Target, a ubiquitin thioesterase OTU from flowering plants (Mesangiospermae): MFISAGITGDGRCLFRSVVHGACLRAGRPVPKENVIQELADDLRTKVVKELIKRRTETEWFLEGDFETYVSDMRRSHVWGGEPELLMSSHVLKVPITVSMWDKRTRCIKAIAEYGHEEYGNEKPVSVLYHDYGHYDLLKTPPLT

Starting design, an 85-residue minibinder: NEIAKELFRRAKRASQRARRTLRKLKKKGKWDRRVRRLAKRFFKAYHKFIRLQRGAAKGEPFDIDEMRSLLAEMESLLAQLQALQ

Co-folded model of the target and the binder:
């Protein structure tokens, strides 16, 4: 089962999905909308700090000038991407998996992994990459 | 729509392999100007690909040949990085 956040592309969808998934992974109840938004903005701030801390690891895959990139990423409506998924994994110390619907096999398939080498493969925070390039939370099926 | 999704899966796979290769090169002390230039070129192509894929996902006209060309460039750059490890 996966849960769509139902949020238009306001720039927070990646961080909201990660925060929501992290709460579920920790066994915590789903927070109210305003709390998720606050936690997402907080995660963004920590992700930017992590980008700066790990500059030698990150600057080679950022688009454009490093200082400009991190300055822009501080703003709450700026869309996150692969660098922010990797940094979120480091900030939260959890593995993160990105999946897509595969029409051919009619199932959800993982297409990218972040932090699995450092934090293991158990119960990753799962996000779904949608048709509009939109990230949503993906609940792992009860399998464990 | 399905074509763009398949190309995106390949691009994401190439991106994952590039990141792992670059991590290995850095651990081996091979994080020099050449490697950094190849890495920047790879991710520049990847970012362009992602912008095109997002447009295609929204139903905008997209240039499938440009997406394929960017993917080929990424795969060539990945091979060059892998040869340096």
């Amino acid at each position: 089962m996966f849960i769509s956040a139902g949020i238009t592309g306001d720039g927070r969808c990646l961080f909201r999905s990660v925060v929501h998934g992290a709460c579920l992974r920790a066994g915590r109840p789903v927070p109210k909308e305003n709390v998720i938004q606050e936690l997402a903005d907080d995660l963004r701030t920590k992700v930017v700090k992590e980008l700066i801390k790990r500059r030698t690891e990150t600057e080679w895959f950022l688009e454009g000038d490093f200082e400009t990139y991190v300055s822009d990423m501080r703003r709450s409506h700026v869309w996150g991407g692969e660098p922010e998924l990797l940094m979120s994994s480091h900030v939260l110390k959890v593995p993160i998996t990105v999946s897509m619907w595969d029409k051919r096999t009619r199932c959800i398939k993982a297409i990218a992994e972040y932090g699995h080498e450092e934090y293991g493969n158990e119960k990753p925070v799962s996000v779904l990459y949608h048709d509009y390039g939109h990230y949503d939370l993906l609940k792992t099926p009860p399998l464990t | 729509n399905e074509i763009a999704k398949e190309l995106f899966r390949r691009a994401k796979r190439a991106s994952q392999r590039a990141r792992r290769t670059l991590r290995k090169l850095k651990k081996k002390g091979k994080w020099d100007r050449r490697v950094r230039r190849l890495a920047k070129r790879f991710f520049k192509a990847y970012h362009k690909f992602i912008r095109l894929q997002r447009g295609a996902a929204k139903g905008e006209p997209f240039d499938i040949d440009e997406m394929r060309s960017l993917l080929a460039e990424m795969e060539s750059l990945l091979a060059q990085l892998q040869a340096l490890q």

The binder meets the target mainly through its first two helices. The site includes a target loop bearing Trp60, Phe61 and Glu63, a helical Glu82, and a strand surface formed by Met100, Ile111 to Tyr114, and Tyr129. All structures and binding effects described here are computed, and none is measured. Each round is compared with the reference, the best design up to that point.

Round 1 makes the substitution Y46H in helix 2, and the variant scores below the reference. Binder Tyr46 forms a hydrogen bond with target Glu82, whereas the histidine variant cannot be placed reliably on the target. Histidine can also donate a hydrogen bond, but it may be too short to reach this carboxylate.

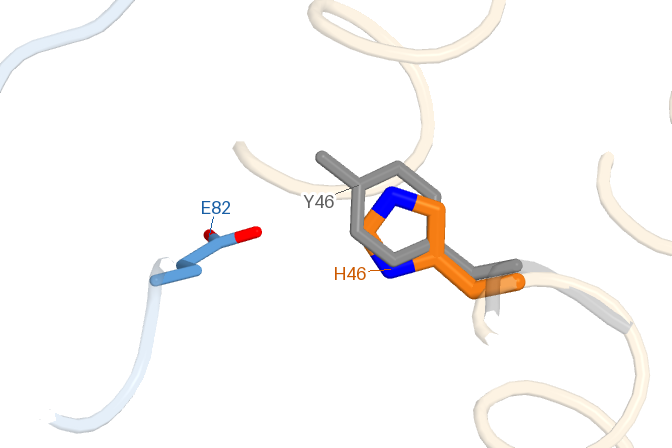
Y46H laid onto the reference pose beside target Glu82, with the old side chain in gray, the new one in orange and the target in blue. In every panel, a dashed line is a polar contact in that particular model; only those that persist from model to model count as bonds in the text.

In round 2, E2D in helix 1 scores about level with the reference and is not kept. Binder Glu2 rests against target Lys103, while the shorter aspartate finds no lasting partner. Binder Lys12 also loses contact with target Ile111. Neither loss appears to cost much.

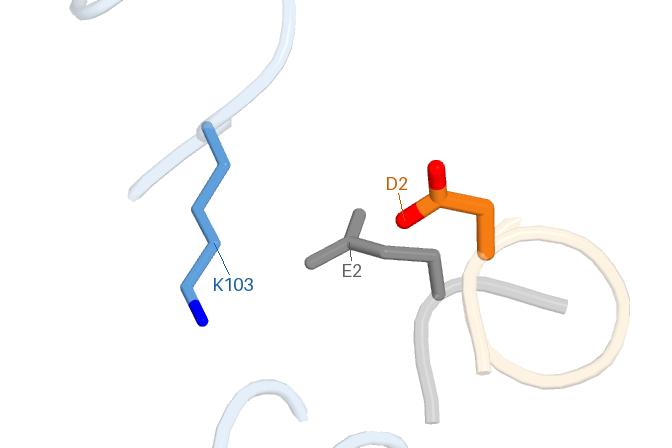
E2D with target Lys103.

Round 3 tests R23Y in helix 1, which leaves the prediction essentially unchanged, so the reference stands. Binder Arg23 forms salt bridges with target Glu117 and Glu118, and tyrosine replaces them with no stable contact. The hydrogen bond from binder Arg9 to the backbone of target Trp101 also disappears. These ion pairs therefore seem dispensable.

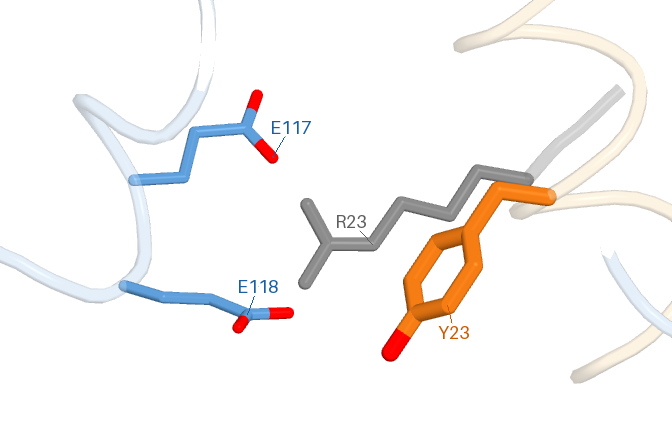
R23Y with target Glu117 and Glu118.

Round 4 introduces Y46L, which is inferior by the score. Leucine has no hydroxyl to offer target Glu82, and the variant yields no dependable binding arrangement. Together with the histidine result, this suggests that binder position 46 needs both reach and a hydrogen-bonding tip.

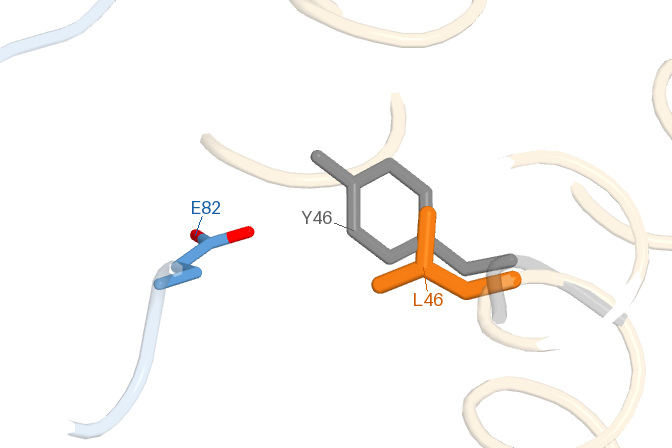
Y46L laid onto the reference pose, with target Glu82.

In round 5, K5D in helix 1 comes out ahead in the prediction and becomes the reference. Binder Lys5 lies against target Met100 and pairs with target Asp131; the aspartate instead forms a salt bridge with target Lys103. Binder Lys12 gains packing against target Glu82, while hydrogen bonds from binder Arg9 to the target Trp101 backbone and from binder Ser15 to target Glu82 are lost. The new charge pairing may explain the gain, although several contacts shift at once.

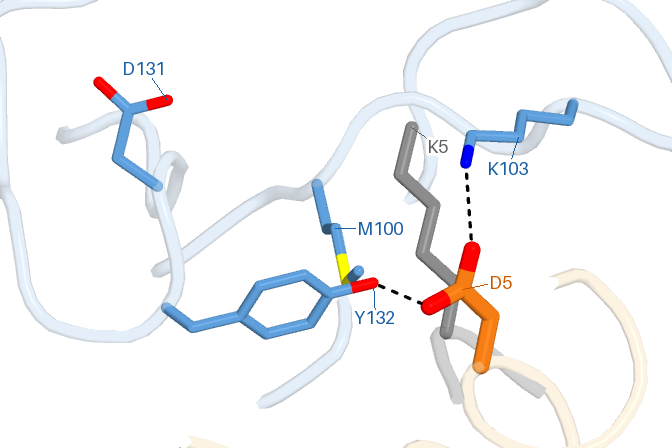
K5D with target Met100, Lys103, Asp131 and Tyr132.

Round 6 makes L22V in helix 1, which scores above the reference and is carried forward. Both side chains sit against target Trp60, so the differences lie elsewhere. Target Glu82 gains a hydrogen bond from binder Gln16 and a salt bridge from binder Arg19, while losing packing with binder Lys12 and Tyr46. Binder Glu2 also gains contact with target Lys103. The smaller valine may let the helix settle where its polar groups meet the target better.

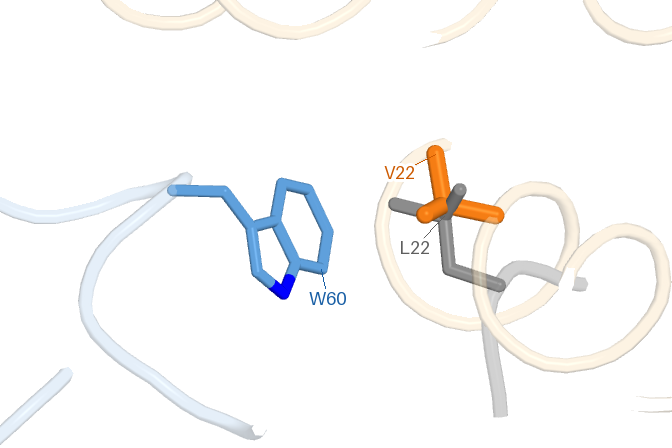
L22V with target Trp60.

Round 7 combines R54Y and A57F in helix 2, and the pair scores far below the reference. Binder Arg54 lies against target Trp79 and bonds to the backbone of target Gly80, while binder Ala57 touches target Tyr132. Both new rings instead contact target Met100 and Ile111. The tyrosine also meets target Tyr129, and the phenylalanine meets target Asp102 and makes a main-chain hydrogen bond with target Lys103. Binder Glu2 and Arg9 lose contacts in this same region. The rings appear to displace helix 1 from part of its site, but neither substitution can be blamed alone.

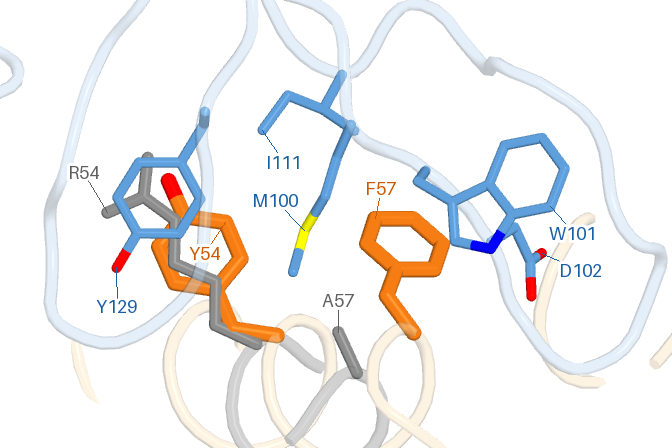
R54Y and A57F, with the old binder laid onto the new pose, beside target Met100, Trp101, Asp102, Ile111 and Tyr129.

Round 8 pairs R19W in helix 1 with Y46T in helix 2, and the variant comes out behind. In the reference, binder Arg19 lies along target Trp60, Phe61 and Tyr114, and both it and binder Tyr46 make polar bonds to target Glu82. The variant docks differently. Its tryptophan bonds to the backbone of target Phe61 and contacts target Phe61, Glu82 and Pro83, while its threonine meets target Trp60 and Phe61. Removing two partners of the carboxylate plausibly outweighs this new packing.

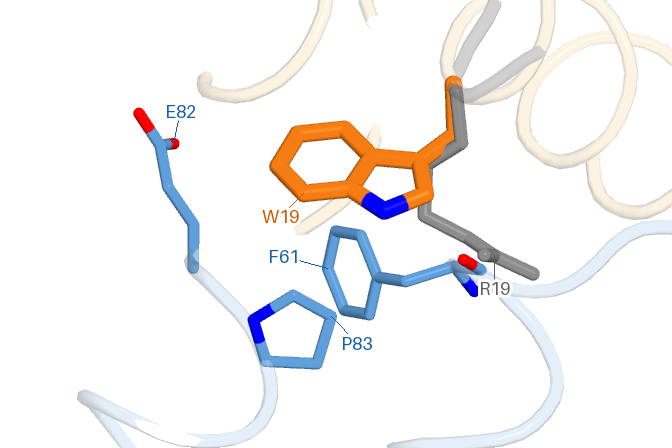
R19W, with the old binder laid onto the new pose, beside target Phe61, Glu82 and Pro83.

In round 9, A57L is far inferior by the score. Binder Ala57 fits against target Tyr132, but with leucine no trustworthy complex is predicted. The likely reason is that helix 2 approaches the target closely here, leaving room for little more than a methyl group. The phenylalanine variant of round 7 is consistent with this reading.

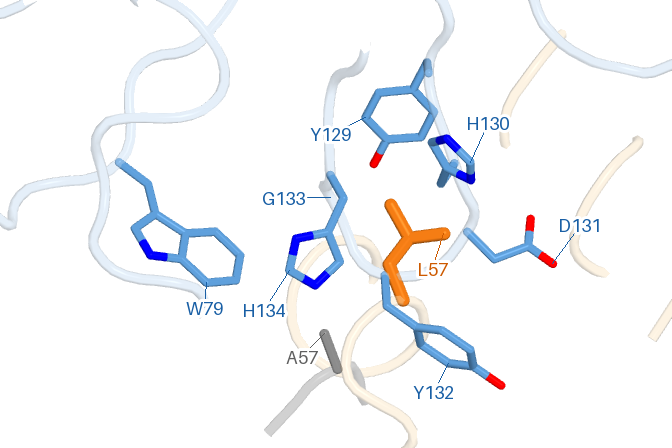
A57L laid onto the reference pose, with target Trp79 and Tyr129 through His134.

Round 10 introduces K12L and K26R in helix 1, and the variant scores far above the reference and replaces it. Binder Lys12 forms a salt bridge with target Glu82 and contacts target Ile111 and Ala112; leucine gives up the charge and packs against all three. At binder position 26, arginine keeps the hydrogen bond that lysine makes to the backbone of target Thr56. Binder Phe8 loses contact with target Met100 and Ile111, and binder Arg9 loses its salt bridge with target Asp102. Leucine may be cheaper to bury than lysine on this partly nonpolar patch, although the two substitutions are not tested separately.

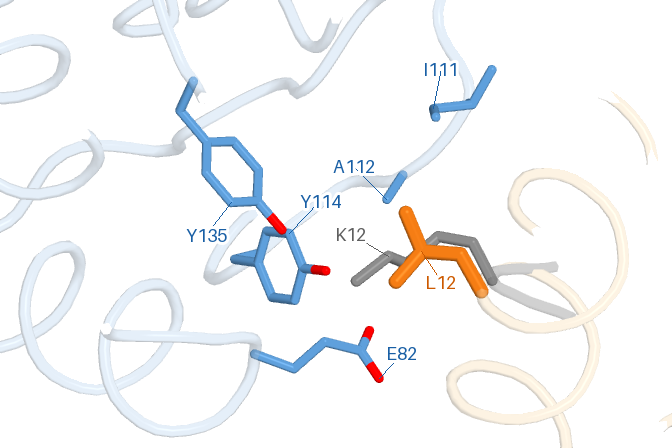
K12L with target Glu82, Ile111, Ala112, Tyr114 and Tyr135.

In round 11, R19K is on a par with the reference and is not adopted. Lysine reproduces both roles of binder Arg19, lying against target Trp60 and Phe61 and pairing with target Glu82. Binder Phe62 additionally reaches target Tyr132. Either long, positively charged side chain seems to serve.

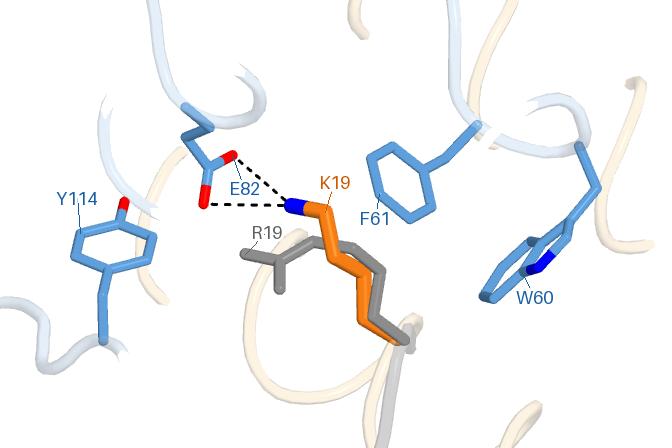
R19K with target Trp60, Phe61, Glu82 and Tyr114.

Round 12 tests R51I in helix 2, which comes out behind in the prediction. Binder Arg51 forms a salt bridge with target Glu63, which the short, neutral isoleucine only grazes. Renewed contact between binder Phe8 and target Met100 does not compensate. Unlike the ion pairs at binder position 23, this one appears to contribute.

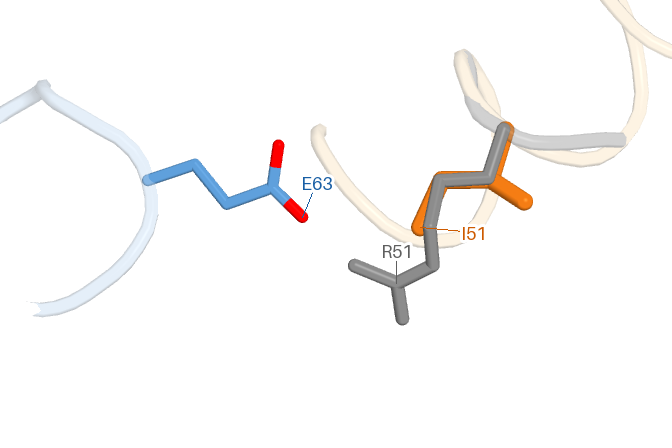
R51I with target Glu63.

Round 13 combines Q16I and R26F in helix 1, and the result is far inferior by the score. Isoleucine preserves the packing of binder Gln16 against target Ala112 and Tyr114 but loses its hydrogen bond to the backbone of target Glu113. Phenylalanine loses the bond to the backbone of target Thr56 and has no persistent contact. Binder Arg13 newly engages target Ile111 and the target Ala110 backbone. The missing hydrogen bonds are a plausible cause, though the share of each is unresolved.

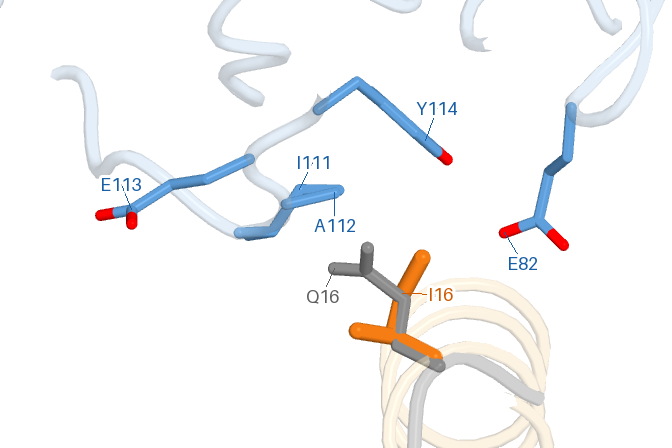
Q16I with target Glu82 and Ile111 through Tyr114.

In round 14, E2L scores about the same as the reference, which is retained. Binder Glu2 only brushes target Lys103 at this stage, and leucine packs against it. Binder Arg9 and Arg20 gain salt bridges with target Asp102 and Glu117, respectively, and binder Gln16 gains packing with target Glu113. The added contacts bring no clear predicted benefit.

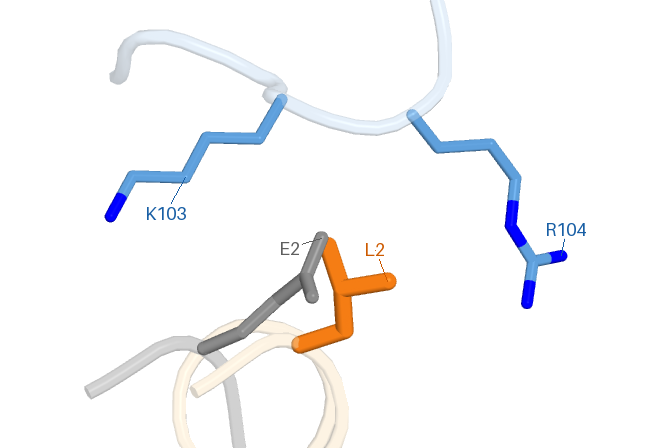
E2L with target Lys103 and Arg104.

Round 15 makes Y46E, which scores far below the reference. The hydrogen bond from binder Tyr46 gives way to a negative charge beside target Glu82. Binder Ser15 loses its bond to that residue, binder Arg19 leaves target Trp60, and binder His47 loses its bond to the target Phe61 backbone, although binder Leu12 gains contact with target Tyr129. Repulsion between the carboxylates probably unsettles the surrounding interface.

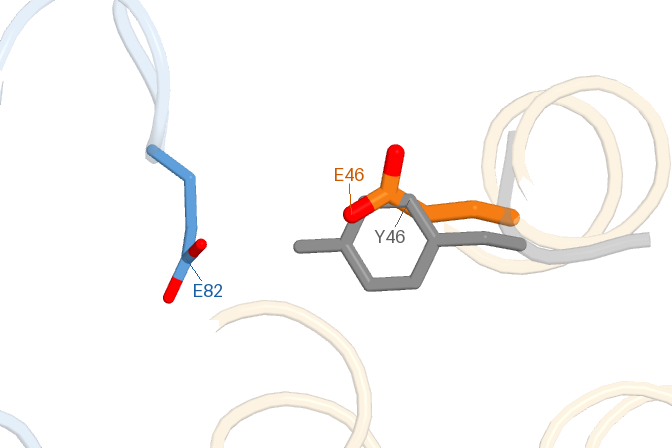
Y46E with target Glu82.

In round 16, F43W in helix 2 comes out roughly even and is not carried forward. Either ring rests against target Trp60 and Phe61, and in the variant binder Arg23 and Arg26 also touch target Trp60. The loop seems to accommodate a larger aromatic group without rewarding it.

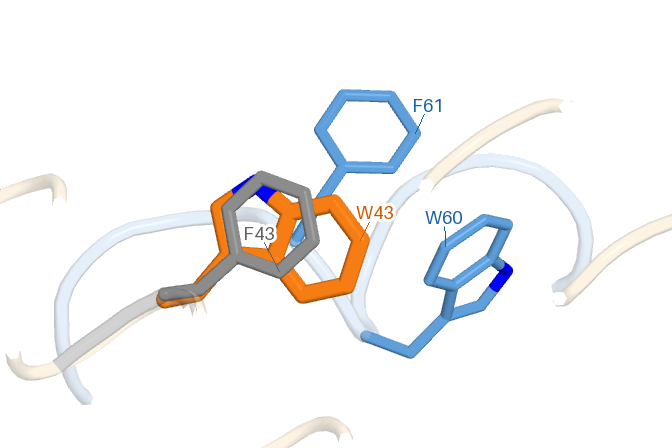
F43W with target Trp60 and Phe61.

Round 17 tests R19L, which is inferior by the score. Leucine maintains contact with target Trp60 and Phe61 but cannot form the salt bridge with target Glu82. Since lysine keeps that bridge and scores level with arginine, positive charge appears to matter at binder position 19.

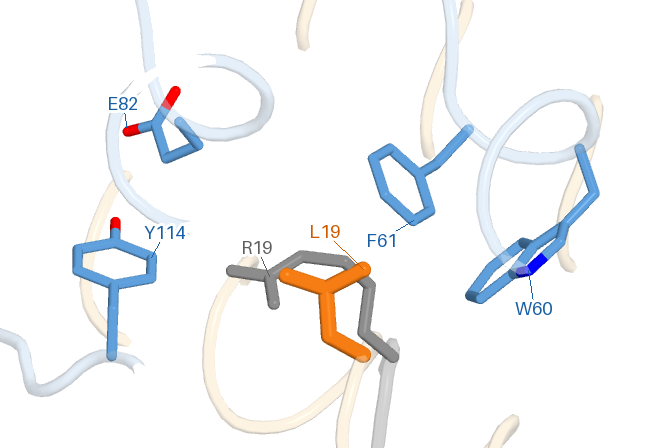
R19L with target Trp60, Phe61, Glu82 and Tyr114.

The best design overall is that of round 10, which carries K5D, K12L, L22V and K26R. It scores far above the starting design, and its interface is predicted with confidence.

Final sequence: NEIADELFRRALRASQRARRTVRKLRKKGKWDRRVRRLAKRFFKAYHKFIRLQRGAAKGEPFDIDEMRSLLAEMESLLAQLQALQ

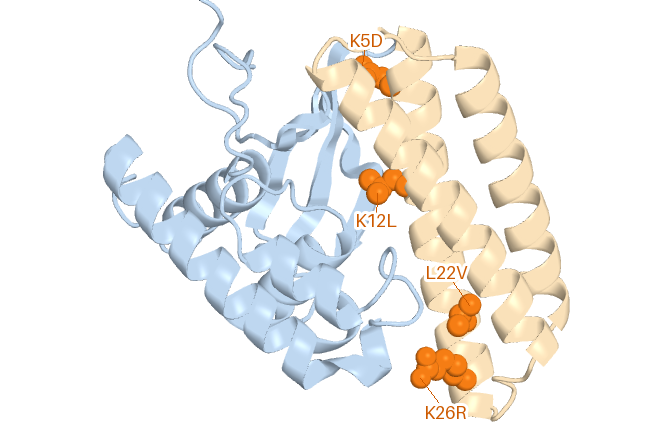
The final complex, with the target in pale blue, the binder in pale orange and the side chains that differ from the start as orange spheres.

The predictions favor a binder that surrounds target Glu82 with complementary groups: tyrosine at binder position 46, arginine or lysine at 19, and a further hydrogen bond from binder Ser15, which is not varied here. They favor leucine at binder position 12, over target Ile111 and Ala112, in combination with arginine at 26. Against the target's Trp60 and Phe61 loop, valine is preferred to leucine at binder position 22, and either phenylalanine or tryptophan suits 43.

Elsewhere on the binder, the predictions favor Arg51 opposite target Glu63, side chains at 16 and 26 that can hydrogen bond to the target backbone, and a small residue at 57, with Arg54 retained beside target Trp79. Aspartate is preferred to lysine at binder position 5, though the reason is uncertain: in the final complex it lacks the bridge to target Lys103 and lies against target Met100, near the like charge of target Asp131. Binder positions 2 and 23 tolerate the substitutions tried. The changes to avoid, by these predictions, are replacing binder Tyr46, above all with an acid, adding bulk at 57, removing the positive charge at 19 or 51, and making 16 and 26 hydrophobic together.